The target is a SiaC family regulatory phosphoprotein domain-containing protein from Bacteroidota, possibly a single domain of it, and the starting design is a 93-residue helical minibinder. All structures and binding changes described here are a model's predictions, not measurements.

Target sequence: MSPTKNTPEILLNPEGIIRIRGRSIHENVIVFFAPVEDWITQYIINPASVTCVDMNLEYCNSASAKVLIHVLQKITYVSLKNKKFIFNWYYEDGDDDILERGEYFAAILDVPFNFIKIS

Starting design: SFDRLVDRLISPDGPFGPVRFSRRQAEEIADRLSNADSYSAILAVGRELIERAKRVGLSEDEAQSRAIRLVELAMSSEGFRRRRARAALRRAN

Structure prediction before any mutation:
Amino acid sequence: MSPTKNTPEILLNPEGIIRIRGRSIHENVIVFFAPVEDWITQYIINPASVTCVDMNLEYCNSASAKVLIHVLQKITYVSLKNKKFIFNWYYEDGDDDILERGEYFAAILDVPFNFIKIS
Amino acid sequence: SFDRLVDRLISPDGPFGPVRFSRRQAEEIADRLSNADSYSAILAVGRELIERAKRVGLSEDEAQSRAIRLVELAMSSEGFRRRRARAALRRAN
């Protein structure tokens, strides 16, 4: 999915590459992410051996955070199929708000994130 | 709730009916799900249910599909979301 000024770019690759990049401030975030959740529901039927999720967000409001937690929760189901997942959270050096957001997601999901500093 | 989880696990029509859980076994599983405060704890129950279902003849795909349905119900419950949030706050404090 290509980004708009209020919605992120989303790559959904059945070989196990999921990328979410940009800003998520859309009023109708549930509608925007519904196709993503549908895709993941089908993907989990026969997932790749490793599902790698790259998250590079410039901003993420509270409504988007709740939807993203649910998206990541669904991806953890690959472990019930004896497959692996990797969550990568990208943040700019000095962007404490984005880093703290990623730490919040990792804490809520109780799974390890790789925190990757860019620049 | 605990009682609904027990009934679902024992029911011949439930997702794990072919396993034929005793009431004691179902109560043990329901207790683990009803008290879980982490996603990993619920996934561990799901993995155990998969193994039990396979031992009674369900295919791996069928066992996995049934476990995912139960895991999603547990993770989506209001009780779990509340317990998860409380556990996350304890860690932050």

The binder lays helix 4 along a target helix, with its Ile68, Val71, Glu72 and Met75 gathered around the target's Tyr77. From helix 3, binder Leu43 and Ile50 meet target Leu80, while binder Tyr39 rests against target Gln73, Ile108 and Leu109. From helix 5, binder Arg84 hydrogen-bonds to the target backbone at Ala107 and Ile108. Every substitution is in the binder, and each design is built on and compared with the current lead, initially this starting design.

## Design 1

Q: What happens with Glu72 to Thr in helix 4 and Ala88 to Val in helix 5?

A: Predicted binding is reduced, and the starting design stays. Glu72 had leaned on target Tyr77, and Ala88 had grazed target Ala107 and Ile108. Both replacements are beta-branched, which helices tend to disfavor, but the model cannot place this binder confidently, so the cause is uncertain.

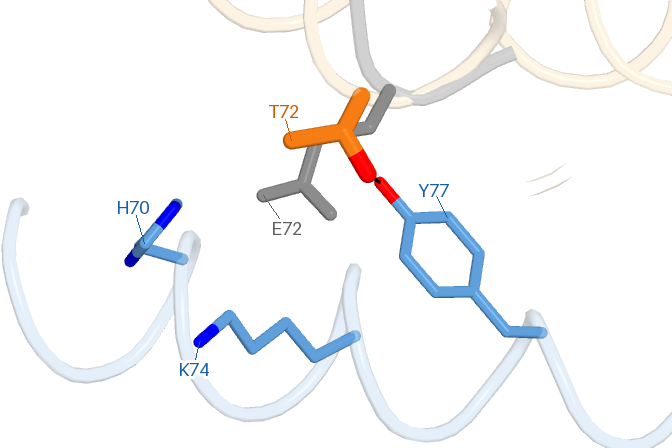
Glu72 to Thr near target His70, Lys74 and Tyr77, with the old side chain gray, the new one orange and target residues blue. The close-ups each come from a single predicted structure, whose polar contacts are dashed; the text follows the consensus of the predictions, so the two can differ.

## Design 2

Q: What does Ser65 to Asn do in helix 4?

A: Predicted binding is greatly improved, and this becomes the current lead. Ser65 had no stable partner, whereas the longer Asn hydrogen-bonds to target Lys81, probably because its amide can reach the lysine's amino group. Elsewhere, binder Glu72 gains a salt bridge with target Lys74, and binder Tyr39 leaves target Ile108 while forming a hydrogen bond to target Gln73.

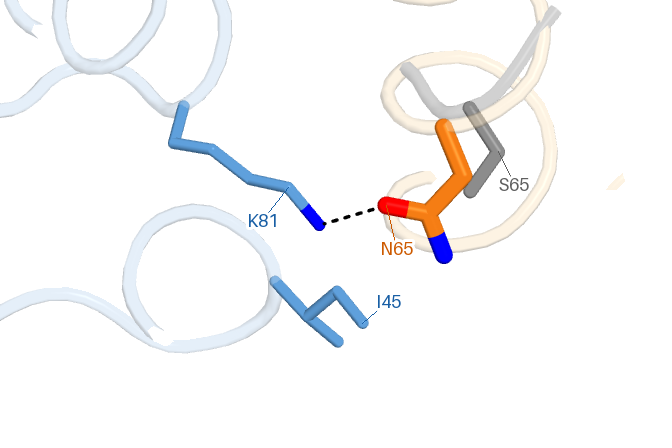
Ser65 to Asn, with target Ile45 and Lys81.

## Design 3

Q: How about Gln64 to Arg and Glu72 to Leu in helix 4, with Arg84 to Gln in helix 5?

A: The predicted effect is strongly negative, so none is kept. Gln64 and Arg84 had hydrogen-bonded to the target backbone, and Glu72 had paired with target Lys74. Leu cannot form that salt bridge, and Arg64 could repel target Lys81. With no reliable binding arrangement to inspect, these remain guesses.

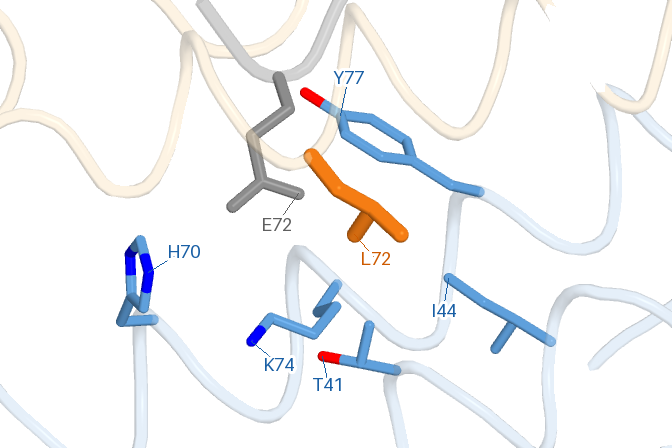
Glu72 to Leu, with target His70, Lys74 and Tyr77 among the surrounding residues.

## Design 4

Q: What if helix 4 takes Glu72 to Asp alone?

A: This is predicted to stabilize the complex and is carried forward. Asp retains the salt bridge to target Lys74 and the packing against target Tyr77, and adds a hydrogen bond to that tyrosine. The shorter side chain seems to hold its carboxylate where it can serve both partners. Binder Asp61 also gains a salt bridge with target Lys81.

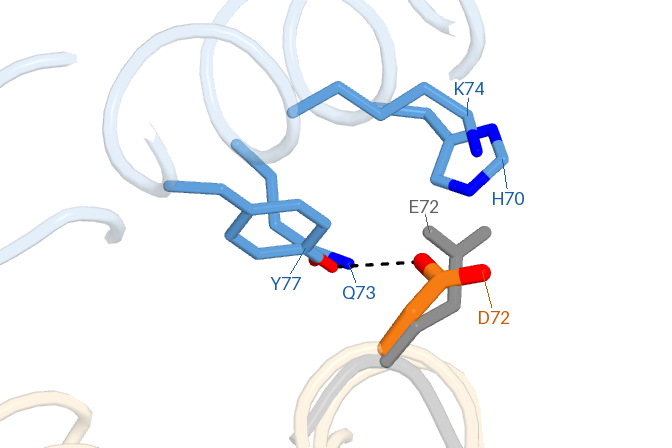
Glu72 to Asp, with target His70, Gln73, Lys74 and Tyr77.

## Design 5

Q: What follows from Asp61 to Gln in helix 4 and Arg84 to Met in helix 5?

A: Predicted binding is reduced, and the current lead stands. Neutral Gln61 gives up the salt bridge to target Lys81. Met84 cannot donate arginine's hydrogen bonds to the target backbone and only brushes target Ile108 and Asp110. Either loss could be responsible, and new contacts from binder Ala88 and Arg91 apparently do not compensate.

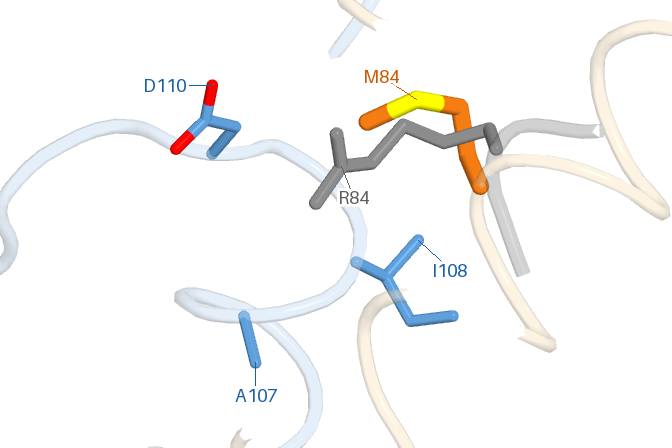
Arg84 to Met, with target Ala107, Ile108 and Asp110.

## Design 6

Q: Does Arg81 to Asn in helix 5 make a difference?

A: The predicted effect is negative, so Arg stays. It had only skimmed target His70, and the shorter Asn finds no lasting partner. Binder Arg84 and Arg91 actually gain contacts, so the contacts do not readily explain this result.

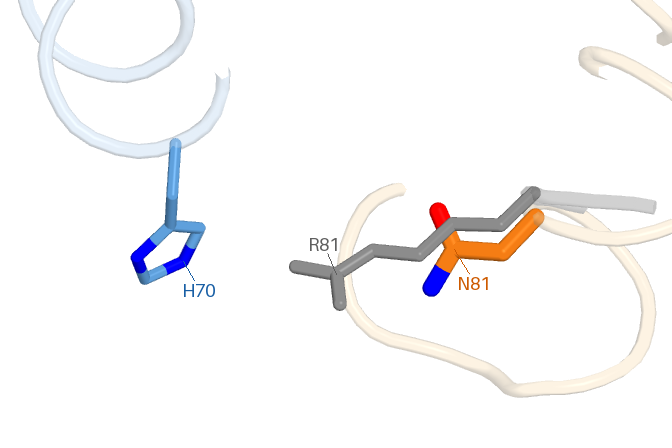
Arg81 to Asn, with target His70.

## Design 7

Q: How does helix 4 respond to Asn65 to Tyr and Met75 to Phe?

A: The pair is predicted to destabilize the complex considerably and is dropped. Tyr65 loses the hydrogen bond to target Lys81. Phe75 sits against target Gln73 and Tyr77 as Met did, but binder Val71 parts from target Tyr77 and binder Asp72 from target Lys74. The rigid ring may displace its neighbors, though the two substitutions cannot be judged separately.

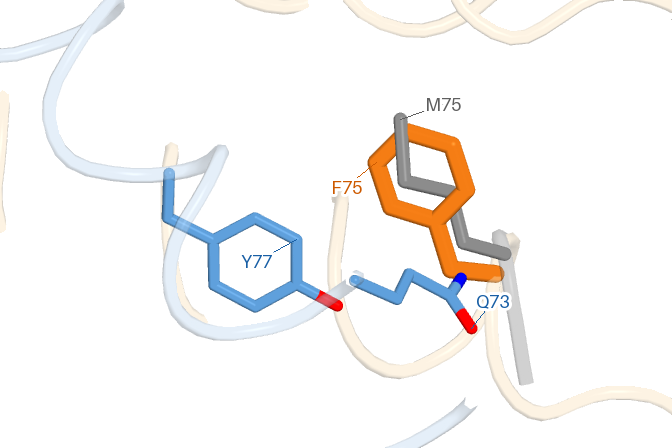
Met75 to Phe, with target Gln73 and Tyr77.

## Design 8

Q: What comes of Gln64 to Ala in helix 4?

A: Predicted binding is essentially unchanged, and the current lead keeps Gln. Ala still lies against target Lys81, and binder Glu60 picks up a hydrogen bond to target Asn82. The glutamine's amide therefore appears dispensable in this setting.

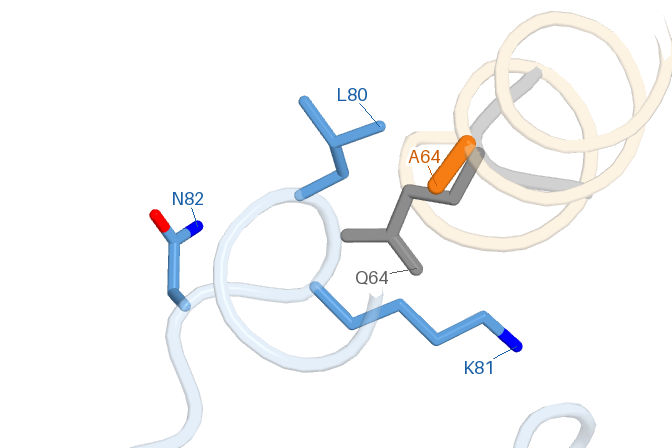
Gln64 to Ala, with target Leu80, Lys81 and Asn82.

## Design 9

Q: What about Val71 to Ile and Asp72 to Glu, side by side in helix 4?

A: Predicted binding is reduced, and neither is adopted. Ile71 keeps valine's contact with target Tyr77 but not the one with target Leu80. Glu72 still rests on that tyrosine, without hydrogen-bonding to it or pairing with target Lys74. Binder Tyr39 also shifts toward target Thr76 and Ser79. The result fits the earlier advantage of Asp, although Ile may contribute.

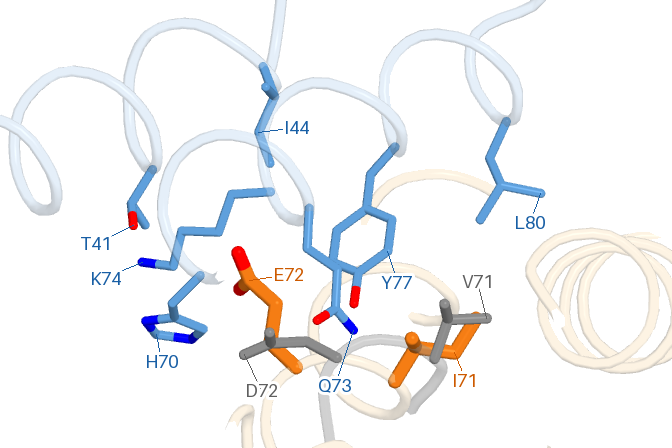
Val71 to Ile and Asp72 to Glu, with target residues including Lys74, Tyr77 and Leu80.

## Design 10

Q: What is the effect of Tyr39 to Arg in helix 3 and Ser76 to Asn in the loop after helix 4?

A: The predicted effect is positive, and both enter the current lead. Tyr39 had engaged target Gln73 and Leu109. Arg instead hydrogen-bonds to the target's Thr76 backbone and Ser79, lies against its Phe85, Asp110 and Val111, and bonds to Asp110 through its own backbone. Binder Arg84 gains a salt bridge with that aspartate too.

Asn76 simply preserves serine's hydrogen bond to target Gln73. This points to Arg39, with its long reach and hydrogen-bond donors, as the likelier contributor, without isolating it.

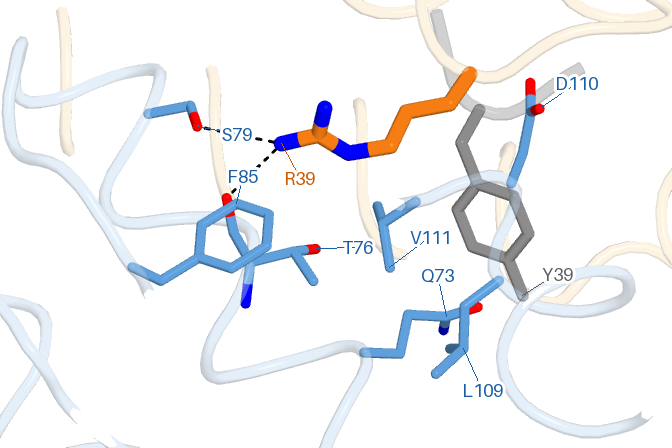
Tyr39 to Arg, with target residues including Thr76, Ser79, Phe85, Asp110 and Val111.

## Design 11

Q: How does the binder fare with Arg20 to Gly in a loop, plus Arg81 to Phe and Arg91 to Gln in helix 5?

A: Predicted binding is improved, and all three are carried forward. Arg81 had hovered at the edge of the interface, whereas Phe settles against target Ile69, His70, Gln73 and Ile108. An aromatic ring suits this partly hydrophobic patch and plausibly drives the gain, though it is not tested alone. Position 20 has no regular target contact before or after, and Gln91 loses a glancing touch on target Ala107.

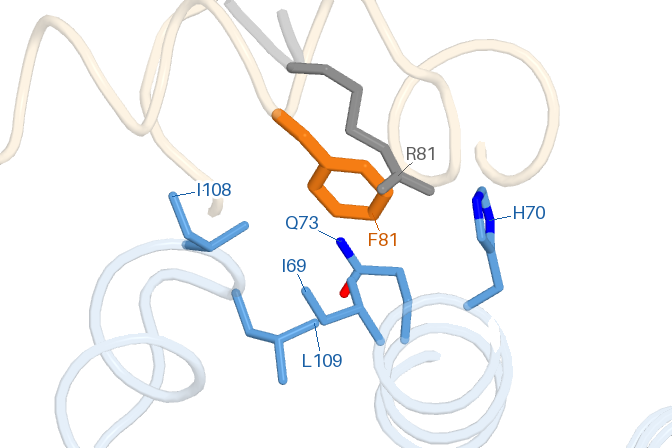
Arg81 to Phe, with target Ile69, His70, Gln73, Ile108 and Leu109.

## Design 12

Q: What does Ser40 to Phe bring to helix 3?

A: It is predicted to destabilize the complex, so Ser remains. Ser40 had lightly touched target Asp110, and Phe finds nothing to settle on. Next door, binder Arg39 loses its hydrogen bonds to target Thr76 and Ser79, suggesting that the bulky ring disturbs its neighbor.

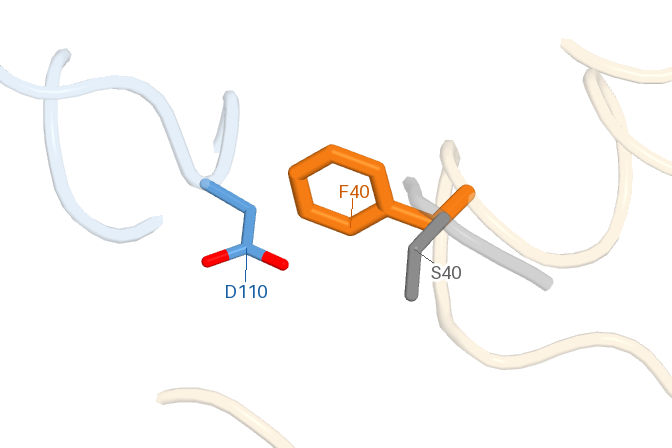
Ser40 to Phe, with target Asp110.

## Design 13

Q: And Arg84 to Phe in helix 5?

A: Predicted binding is sharply reduced, and Arg is retained. It had hydrogen-bonded to the target's Ala107 backbone, rested on its Ile108 and formed a salt bridge with its Asp110. Phe merely lies against the aspartate. A carbonyl and a carboxylate at the end of a target helix probably call for a positively charged donor, consistent with the earlier designs containing Gln or Met here.

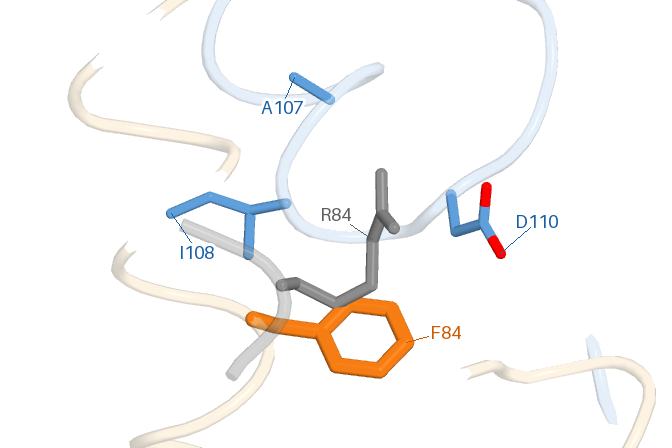
Arg84 to Phe, with target Ala107, Ile108 and Asp110.

## Design 14

Q: What results from Asp61 to Glu in helix 4, Asn76 to Ser in the following loop and Phe81 to Arg in helix 5?

A: The predicted effect is negative, leaving the current lead in place. Glu61 keeps the charge but loses the salt bridge to target Lys81. Asn76, which in the current lead hydrogen-bonds to target His70, gives way to a Ser that bonds only to target Gln73. Arg81 abandons the patch that Phe covered. Any of these losses could matter.

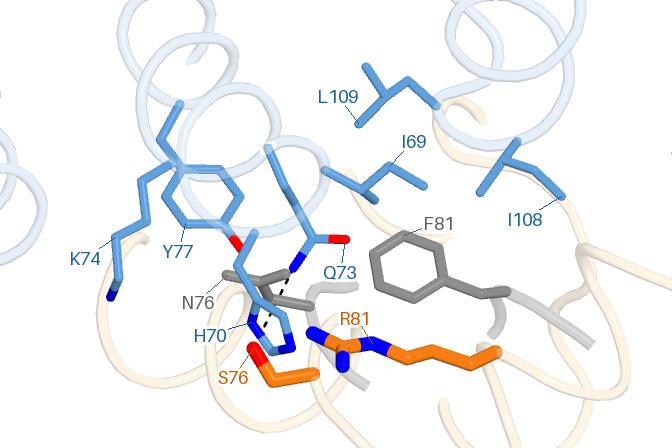
Asn76 to Ser and Phe81 to Arg, with target residues including Ile69, His70, Gln73 and Ile108.

## Design 15

Q: What happens when helix 3 takes Arg39 to Phe?

A: Predicted binding is greatly reduced, so Arg stays. Phe rests on target Gln73 and Leu109, much as the original Tyr did, and forfeits the network with target Thr76, Ser79 and Asp110. This single substitution supports the inference that the site prefers a long, flexible hydrogen-bond donor to an aromatic ring.

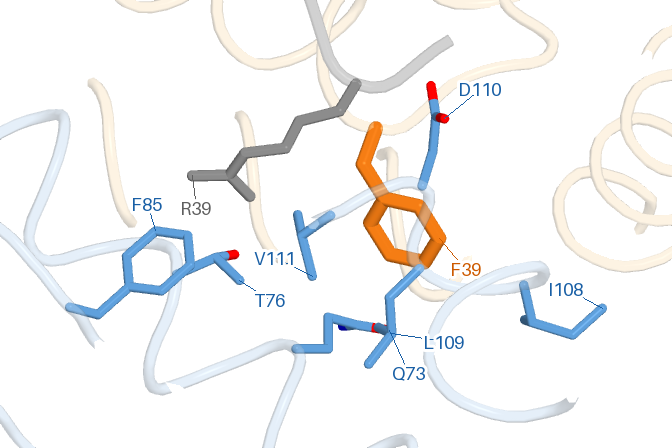
Arg39 to Phe, with target residues including Gln73, Thr76, Leu109 and Asp110.

## Design 16

Q: How do Arg47 to Lys in helix 3 and Ala67 to Gly in helix 4 turn out?

A: Together they are predicted to destabilize the complex and are set aside. Lys47 sits more closely against target Leu80 than Arg did, while Gly67, like Ala, only grazes it. Binder Gln64 loses its contacts with that leucine. Glycine may loosen helix 4, but the contacts offer no clear explanation.

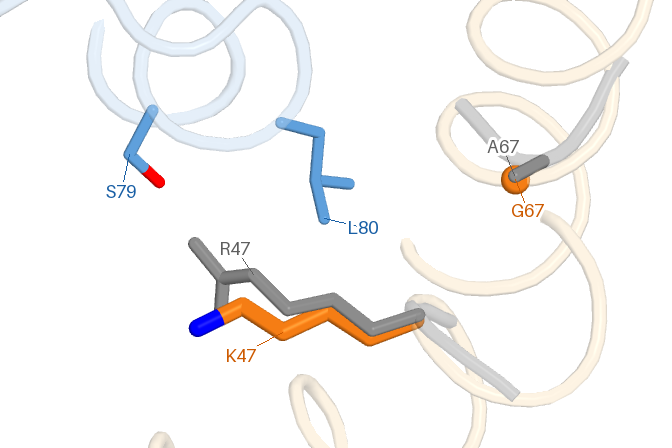
Arg47 to Lys and Ala67 to Gly, with target Ser79 and Leu80.

## Design 17

Q: What of Arg47 to Leu in helix 3, with Asn65 to Asp and Ala67 to Met in helix 4?

A: The predicted effect is strongly negative, and the current lead holds. Leu47 closes on target Leu80, which Met67 brushes no more than Ala did. Asp65 turns the hydrogen bond with target Lys81 into a salt bridge, but binder Asp61 loses its own, so the two acids may compete. Binder Arg39 also loses hydrogen bonds to target Thr76 and Ser79. No single substitution can be blamed.

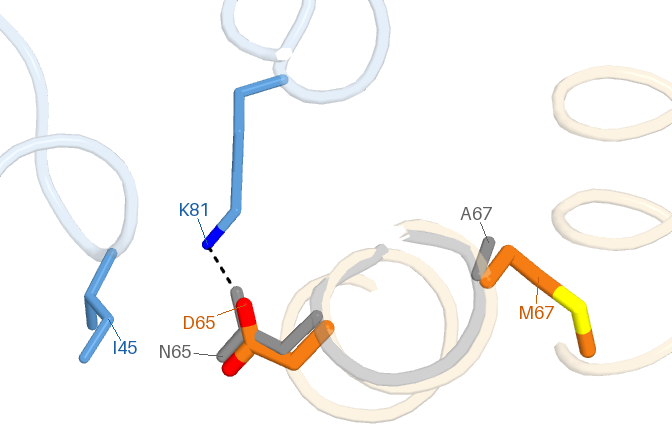
Asn65 to Asp and Ala67 to Met, with target Ile45 and Lys81.

## What the target wants

The best overall is design 11, with a confidently modelled interface and predicted binding greatly improved over the start. It carries Arg20 to Gly, Tyr39 to Arg, Ser65 to Asn, Glu72 to Asp, Ser76 to Asn, Arg81 to Phe and Arg91 to Gln.

Final design: SFDRLVDRLISPDGPFGPVGFSRRQAEEIADRLSNADSRSAILAVGRELIERAKRVGLSEDEAQNRAIRLVDLAMNSEGFFRRRARAALRQAN

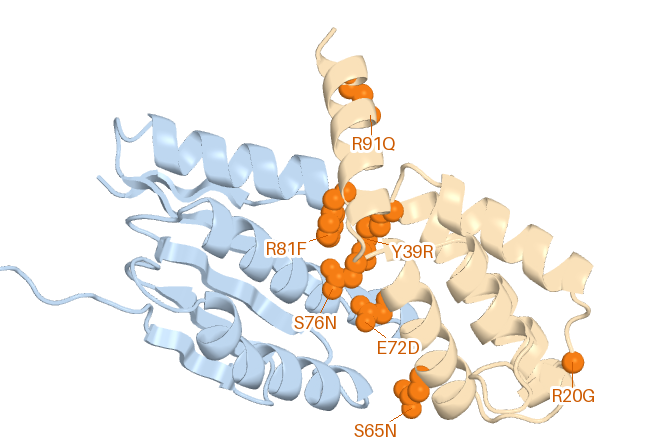
The final complex, with the target pale blue, the binder pale orange and side chains that differ from the start as orange spheres.

The predictions favor a hydrophobic center, with binder Leu43, Ile68, Val71 and Met75 covering target Tyr77 and Leu80, although none of these is varied alone. Around it they favor short polar side chains: binder Asp61 and Asn65 for target Lys81, Asp72 for target Lys74 and Tyr77, and Asn76 for target His70. They also favor arginines at binder positions 39 and 84, for the target's backbone carbonyls, hydroxyls and Asp110, and an aromatic ring at binder position 81, against target Ile69 and Ile108. Binder position 64 tolerates Ala.

The predictions argue against Phe at binder positions 39, 40 and 84 and, less certainly, against lengthening or neutralizing the binder's acids at 61 and 72. An added contact is no guarantee of better predicted binding, especially when polar bonds elsewhere are lost with it.